# Designing a minibinder against a cyclic nucleotide-binding domain-containing protein

The target is a cyclic nucleotide-binding domain-containing protein from unclassified Chloroflexota, possibly just one domain of it.

Target sequence: MNLNTYGDYARGVFFLLSGRARVESHTLAVYTVNQTVGITRGELVFHSGHVLRVFEQVDFVARLIRKYSYELIYGGETQWWYDSMPHPNVPELQSTHPHHKHVPPDIKHHRIPAPEMSFTRPNLPFLIEEVERLAR

Starting binder: GLKEKVAELEKELKELEREYKEKKAEKGDEDPPPGSYPLDIIELYLQSIEELIEQGQDPNVSPEELEALIQEIRKKVANIRKLFEEL

Predicted structure:
Amino acid sequence: MNLNTYGDYARGVFFLLSGRARVESHTLAVYTVNQTVGITRGELVFHSGHVLRVFEQVDFVARLIRKYSYELIYGGETQWWYDSMPHPNVPELQSTHPHHKHVPPDIKHHRIPAPEMSFTRPNLPFLIEEVERLAR
Amino acid sequence: GLKEKVAELEKELKELEREYKEKKAEKGDEDPPPGSYPLDIIELYLQSIEELIEQGQDPNVSPEELEALIQEIRKKVANIRKLFEEL
């Protein structure tokens, strides 16, 4: 993942989407808040009817994703989401801190470790592949 | 003048910060649920506007630079207001 500049980041995001036959369309916008902070937000719409909502905040000085939220929606209902909000006092989440996934039942409060998430490598390839597996 | 416009924008920033704090308090201690990430973006814009206002208060800023700062702040204010509508 290339976070050296906004332009490199933006090109990388749209490159990751190219050639994804199961993605029907997307509304991803990549933009800056200021010279050091970038945002990717929007949705990927899959031919299966799944929708992946994406939020990603990037720091171009630190060259890191600072925070994210990725939500899968199907039939108008949230299936799961990943986010990076720290929960330092929850022992079950420490192995992948702060990365975690919200899963049913009680999706709002049911968090599990998320070892596939990263602040230093792209998350979208994994997420797209996960949704494609569900769509089978 | 331009200094008066900066003072007006600073008052608007304080109003937006108050609205942000109210909306954030309504969400409680929950994880940022998928629908709450506009608040994260609003916070970033508020921080950026504060920095721009500080730059506009520098006595060495040129009129051309100050006009550009005001225009940039106004664009970010508009973005914040659109994000509030998403909440």

All structures and binding changes here are computational predictions, unconfirmed by experiment.

## Step 1

Problem: Binder E86, in helix 3, forms a salt bridge with target R41. What does E86S do?

Solution: Predicted binding is greatly reduced, so the starting design remains the baseline. Serine makes no stable contact, probably because it is too short to reach target R41.

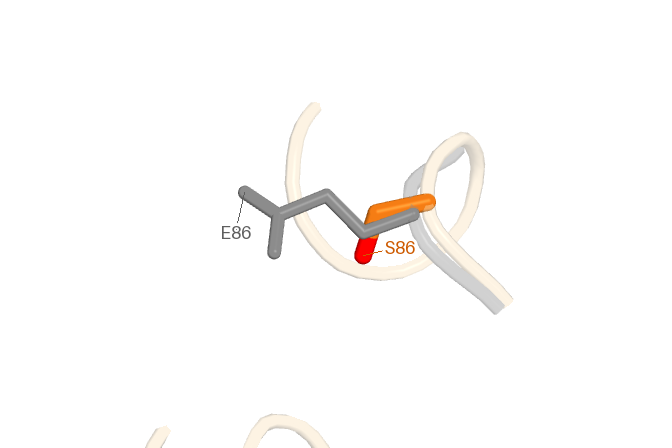
E86S, with the old binder overlaid on the new pose: old side chain gray, new orange, and no target residue (otherwise blue) near enough to draw. These views use one predicted model apiece and draw its polar contacts as dashes; only those that persist from model to model count as bonds in the text.

## Step 2

Problem: In helix 2, binder I41 contacts target I39, R41 and F55, while binder L44 contacts target V33, V37 and Q57. Binder S48 and L83 only graze the target. How do I41V, L44I, S48R and L83F fare together?

Solution: The calculation disfavors them, and they are dropped. Binder F83 gains packing against target R41, but binder V41 loses it, and binder I44 keeps only target V33. Thinner packing along helix 2 may be responsible.

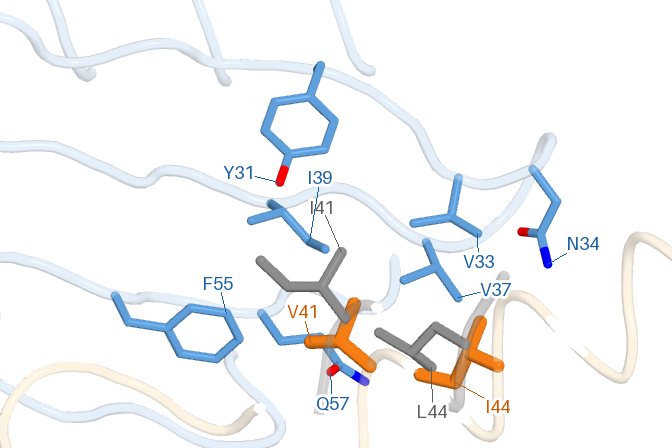
L44I and I41V with target V33, V37, I39, F55 and Q57.

## Step 3

Problem: Binder loop residue P32 rests against target D83 and M85. What follows from P32F?

Solution: Predicted binding is essentially unchanged, and proline stays. The ring reaches target F55, K67, Y68, S69 and D83, but packing lost by binder D31 and D40 may offset this.

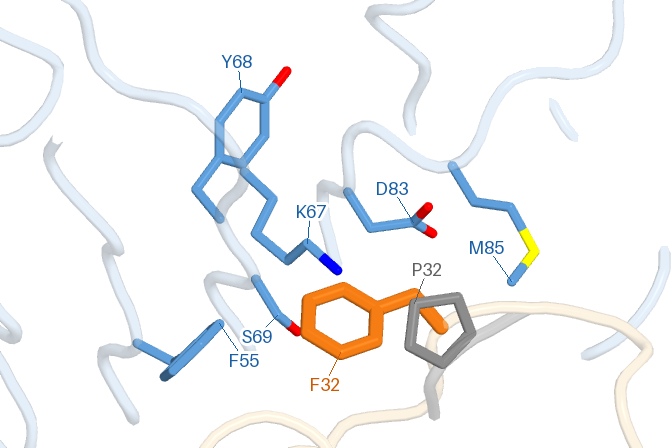
P32F with target F55, K67, Y68, S69, D83 and M85.

## Step 4

Problem: Binder Y45, in helix 2, lies against target V33. Does removing its hydroxyl with Y45F matter?

Solution: Predicted binding is improved, and Y45F enters the baseline. The ring now meets target Y31 as well as V33, suggesting that this patch suits a fully nonpolar side chain. Loop contacts also shift and may contribute.

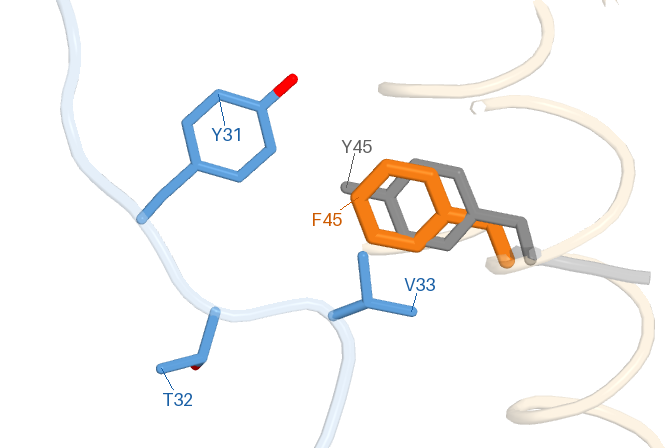
Y45F with target Y31, T32 and V33.

## Step 5

Problem: Binder P32 now touches target M85, and binder P33 has no stable partner. Binder P34 contacts target E71 and W81, with a backbone hydrogen bond to target R53. Binder Y37, in helix 2, contacts target F55, K67 and S69. What do P32F, P33H, P34R and Y37I do together?

Solution: The calculation favors the set, and all four join the baseline. Binder F32 lies against target K67, D83, S84 and M85, and its backbone hydrogen-bonds to target S69 and D83. Binder H33 hydrogen-bonds to target E71 and touches target W81. Binder R34 forms a salt bridge with target E71 and a hydrogen bond with target T78, despite the like charge of target R53 nearby. Binder I37 contacts target R41 and F55.

Replacing prolines frees the backbone and supplies amide hydrogens, which may let the loop fit the target's strands. No single substitution can be credited.

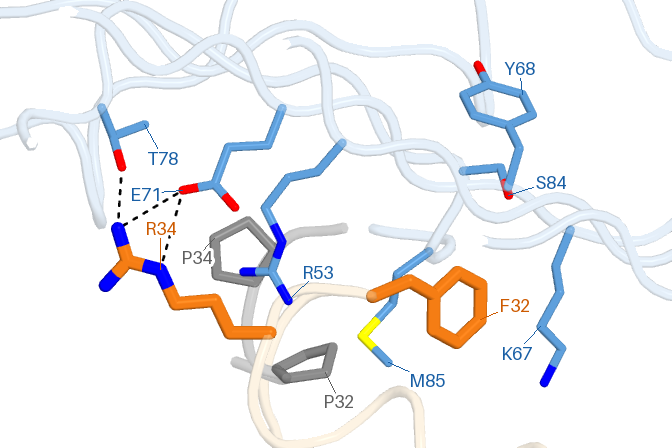
P32F and P34R, old binder overlaid on the new pose, with target R53, K67, E71, T78 and M85.

## Step 6

Problem: Binder loop residue E30 forms a salt bridge with target K108. What does shortening it with E30D do?

Solution: Predicted binding hardly moves, and the baseline stands. Aspartate only brushes target M85 and K108, so the bridge appears to contribute little.

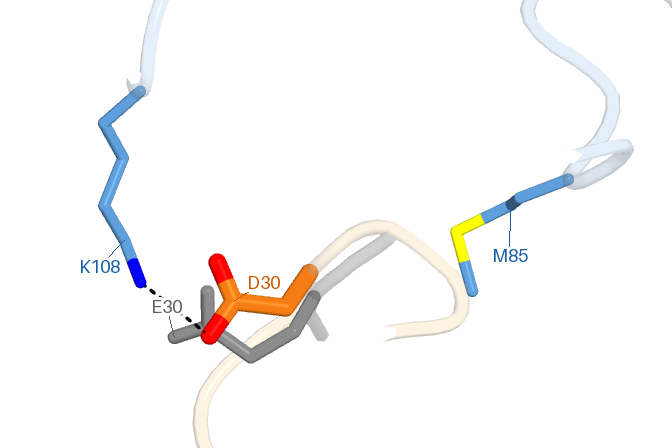
E30D with target M85 and K108.

## Step 7

Problem: Binder F32 contacts target K67, D83, S84 and M85. How does the polar substitution F32Q compare?

Solution: The calculation has no clear preference, so phenylalanine stays. Glutamine keeps much of the packing and the backbone bond to target S69, and hydrogen-bonds to target S84. An aromatic ring seems optional here.

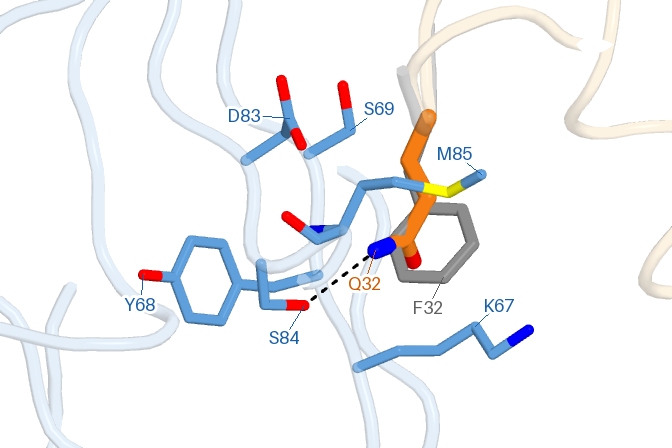
F32Q with target K67, S69, D83, S84 and M85.

## Step 8

Problem: Binder E30 pairs with target K108, binder H33 contacts target E71 and W81, and binder I37 contacts target R41 and F55. Binder K76, in helix 3, hydrogen-bonds to the backbone of target V33. What happens with E30A, H33S, I37Q and K76W?

Solution: The set is strongly disfavored and discarded. No reliable bound arrangement emerges, so contacts cannot explain the result.

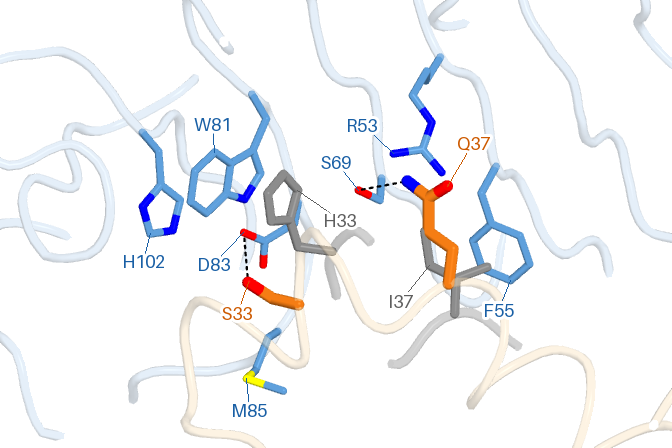
H33S and I37Q with target R53, F55, S69 and W81.

## Step 9

Problem: Binder D40, in helix 2, forms a salt bridge with target K67. What is the effect of D40F?

Solution: Predicted binding is about the same, and the baseline is kept. The ring only skims target K67 and M85, suggesting that the bridge is dispensable and the added bulk offers little.

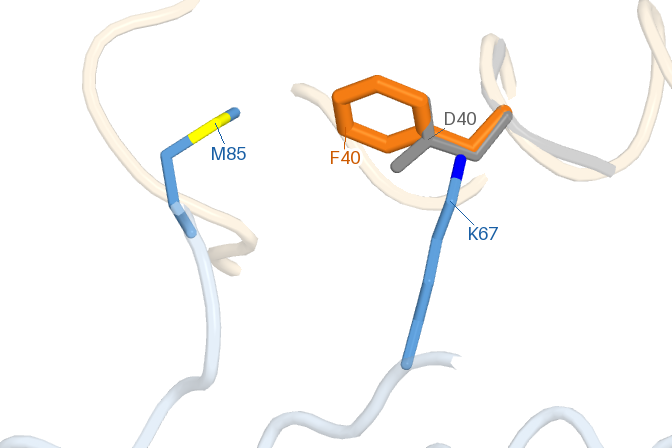
D40F with target K67 and M85.

## Step 10

Problem: Binder L44 touches target V33 and Q57, while binder E30, H33 and K76 bond to target K108, E71 and V33, respectively. How do E30D, H33V, L44Y and K76V fare?

Solution: Predicted binding falls sharply, and none is kept. The binder cannot be placed with confidence. Since E30D alone is tolerated, the other substitutions are likelier causes, perhaps through lost hydrogen bonds or crowding.

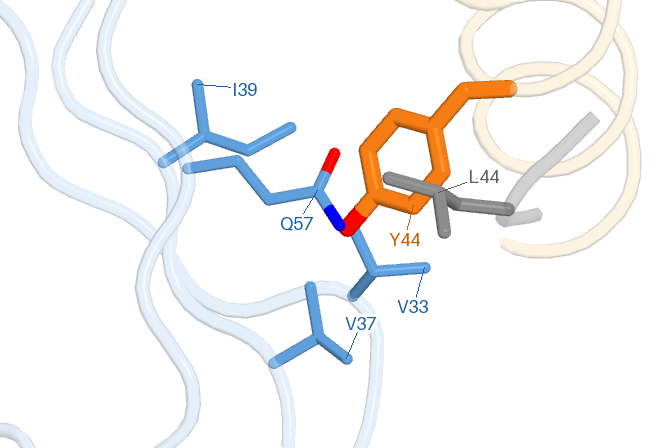
L44Y with target V33, V37, I39 and Q57.

## Step 11

Problem: Binder E30 pairs with target K108, and binder F32 sits by target K67 and D83–M85. Binder I37 contacts target R41 and F55, and binder F45 contacts target Y31 and V33. What do E30S, F32Y, I37M and F45H do?

Solution: The calculation strongly disfavors them, leaving the baseline intact. Binder S30 hydrogen-bonds to target R111, and binder M37 contacts target F55 and S69. However, binder Y32 has no lasting contact and binder H45 loses target Y31. Those losses plausibly dominate, though neither is tested alone.

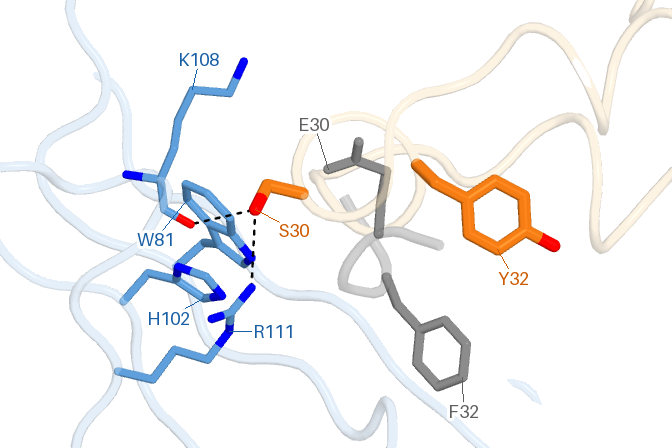
F32Y and E30S, old binder overlaid on the new pose, with target W81, H102, K108 and R111.

## Step 12

Problem: Binder E30, F32 and H33 engage a target surface including K108, D83 and E71, while binder S48 grazes target V33 and N34. What follows from E30R, F32K, H33Y and S48L?

Solution: Predicted binding is much reduced, and the set is dropped. The pose is too uncertain to assign contacts. Added positive charge near target K108 and K67 is one possible cause.

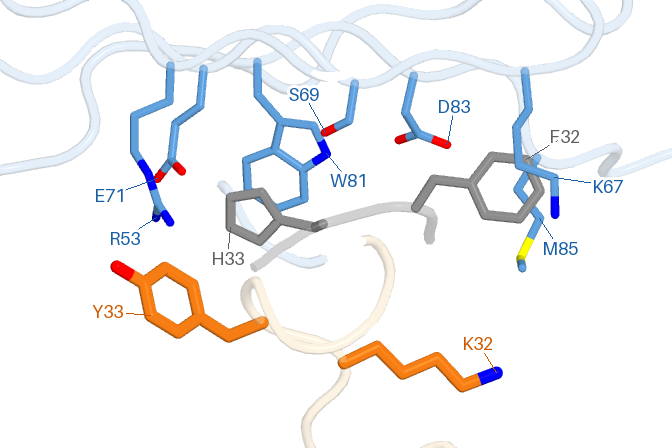
F32K and H33Y, overlaid on the baseline's pose, with target K67, E71, W81 and D83.

## Step 13

Problem: Binder H33 and R34 both bond to target E71. Binder I41 contacts target R41 and F55, and binder F45 contacts target Y31 and V33. How do H33W, R34N, I41Y and F45Y compare?

Solution: They are heavily disfavored and not retained. No dependable complex is predicted. F45Y reverses step 4, and asparagine cannot form a salt bridge with target E71, but each substitution's share is unknown.

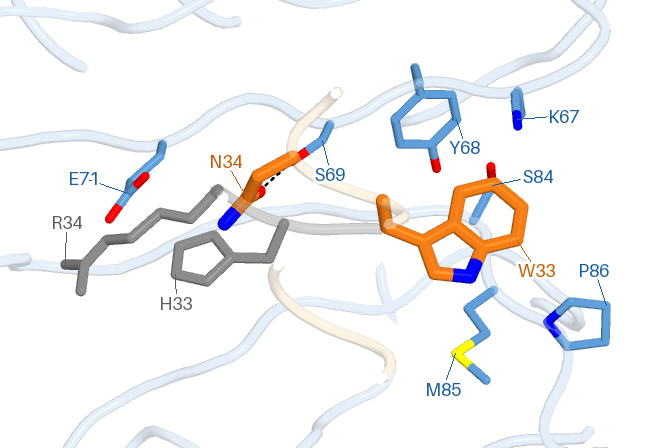
H33W and R34N with target K67, S69, E71 and M85.

## Step 14

Problem: Binder H33 bonds to target E71, binder L44 and F45 meet at target V33, and binder E86 pairs with target R41. What happens with H33Q, L44F, F45Y and E86M?

Solution: Predicted binding drops steeply, so the baseline stands. With no trustworthy pose, the cause remains open, although methionine lacks a polar group suited to target R41.

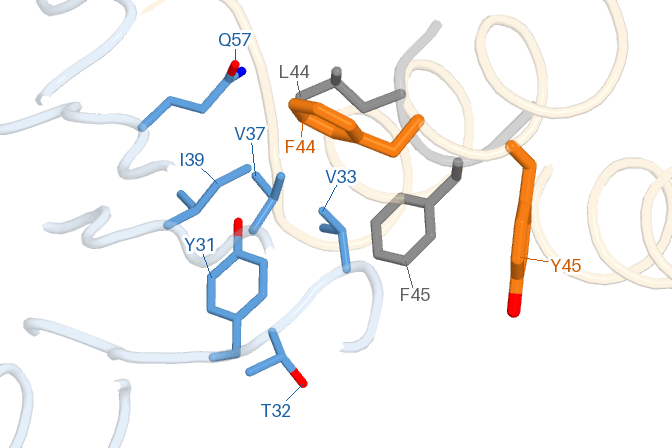
L44F and F45Y with target Y31, V33, V37 and Q57.

## Step 15

Problem: Binder E51, in helix 2, lightly brushes target N34. Does E51D matter?

Solution: Predicted binding is effectively unchanged, and glutamate stays. The shorter aspartate has no persistent contact, but there is probably little to lose here.

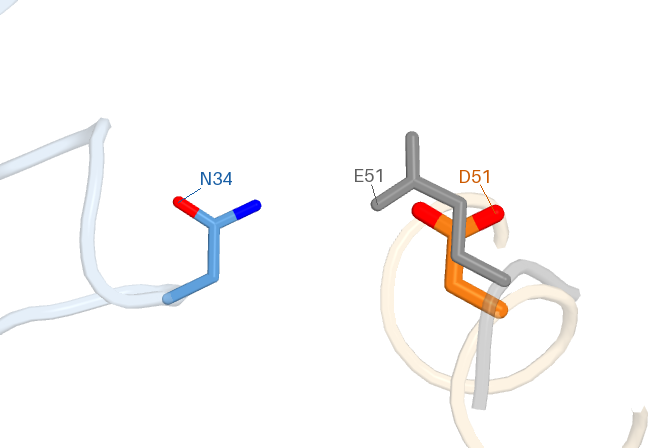
E51D with target N34.

## Step 16

Problem: Binder E30 pairs with target K108. What does replacing its charge with a ring, E30F, do?

Solution: The calculation rates the two alike, and the baseline is kept. Phenylalanine merely grazes target M85, H87 and R111. As in step 6, the salt bridge seems expendable.

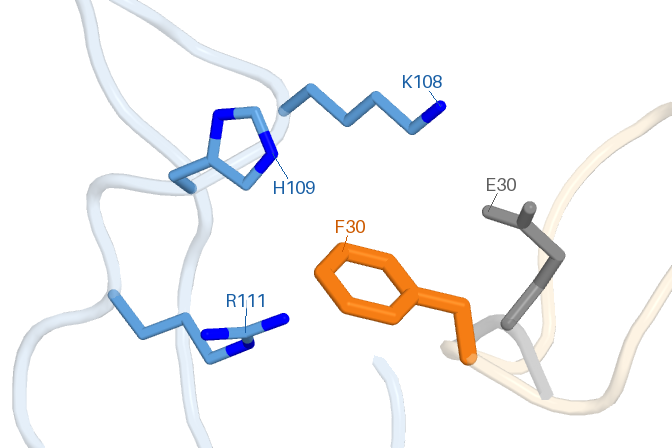
E30F with target K108, H109 and R111.

## Step 17

Problem: Binder E86 forms a salt bridge with target R41. How does E86Q fare?

Solution: Predicted binding holds about level, and glutamate remains. Glutamine hydrogen-bonds to target R41. Together with step 1, this suggests that reaching the arginine with a polar group matters more than charge.

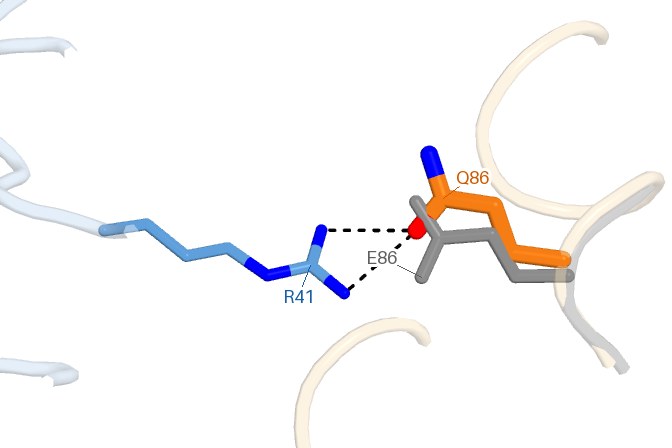
E86Q with target R41.

## Step 18

Problem: Binder F32 lies by target K67 and D83–M85, while binder L44, F45 and K76 converge on target V33. What do F32K, L44N, F45K and K76W do?

Solution: The calculation strongly disfavors the set, which is discarded. No credible pose is found. Polar replacements facing the nonpolar target V33 may contribute.

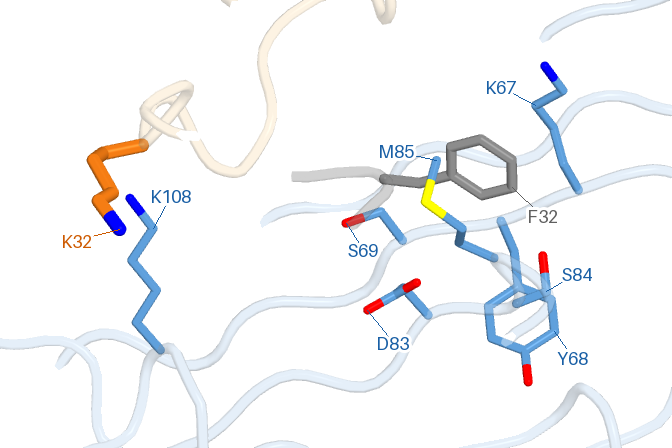
F32K, overlaid on the baseline's pose, with target K67, S69, D83 and M85.

## Step 19

Problem: Binder D40 pairs with target K67. What follows from D40V?

Solution: Predicted binding is improved, and D40V joins the baseline. Valine gives up the salt bridge and settles against target F55. A compact nonpolar side chain apparently fits there, whereas the phenylalanine of step 9 makes no such contact.

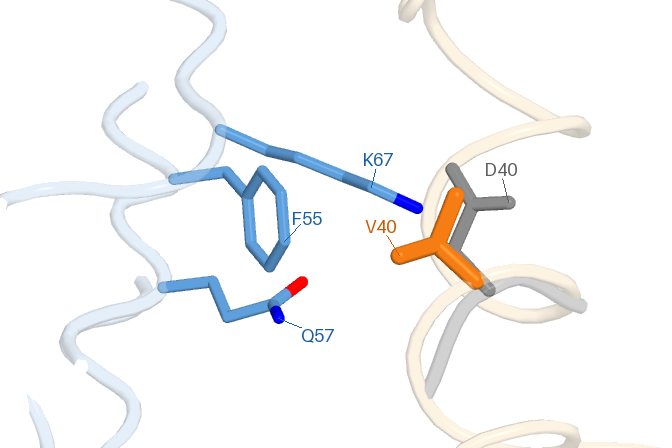
D40V with target F55, Q57 and K67.

## What this target wants from a binder

The best design carries P32F, P33H, P34R, Y37I, D40V and Y45F. Its predicted binding is greatly improved over the start, and its interface is modelled with confidence.

Final binder: GLKEKVAELEKELKELEREYKEKKAEKGDEDFHRGSIPLVIIELFLQSIEELIEQGQDPNVSPEELEALIQEIRKKVANIRKLFEEL

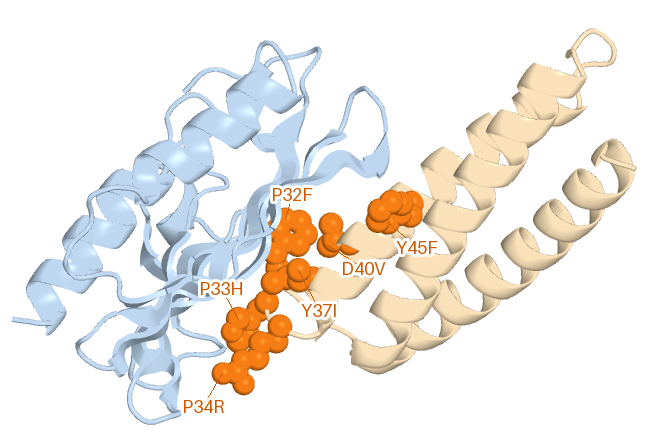
The final complex, with the target pale blue, the binder pale orange and the substituted side chains as orange spheres.

The predictions favor a nonpolar face on helix 2. Compact branched side chains at binder positions 37, 40 and 41 gather around target F55, while binder L44 and F45 cover the patch formed by target Y31, V33 and V37.

In the loop, they favor binder F32, H33 and R34 as a group over prolines, with backbone bonds to target S69 and D83 and side-chain bonds to target E71 and T78. Binder D31 bonds to target H87, H100, H102 and R111, but is never varied.

On helix 3, they favor a long polar side chain, glutamate or glutamine, at binder position 86 to reach target R41. Binder K76 bonds to the backbone of target V33, though it is never changed alone.

Binder positions 30 and 51 tolerate the single substitutions tried, and position 32 accepts glutamine. The predictions argue against serine at binder position 86 and tyrosine at 45, and call for caution in replacing several established contacts at once.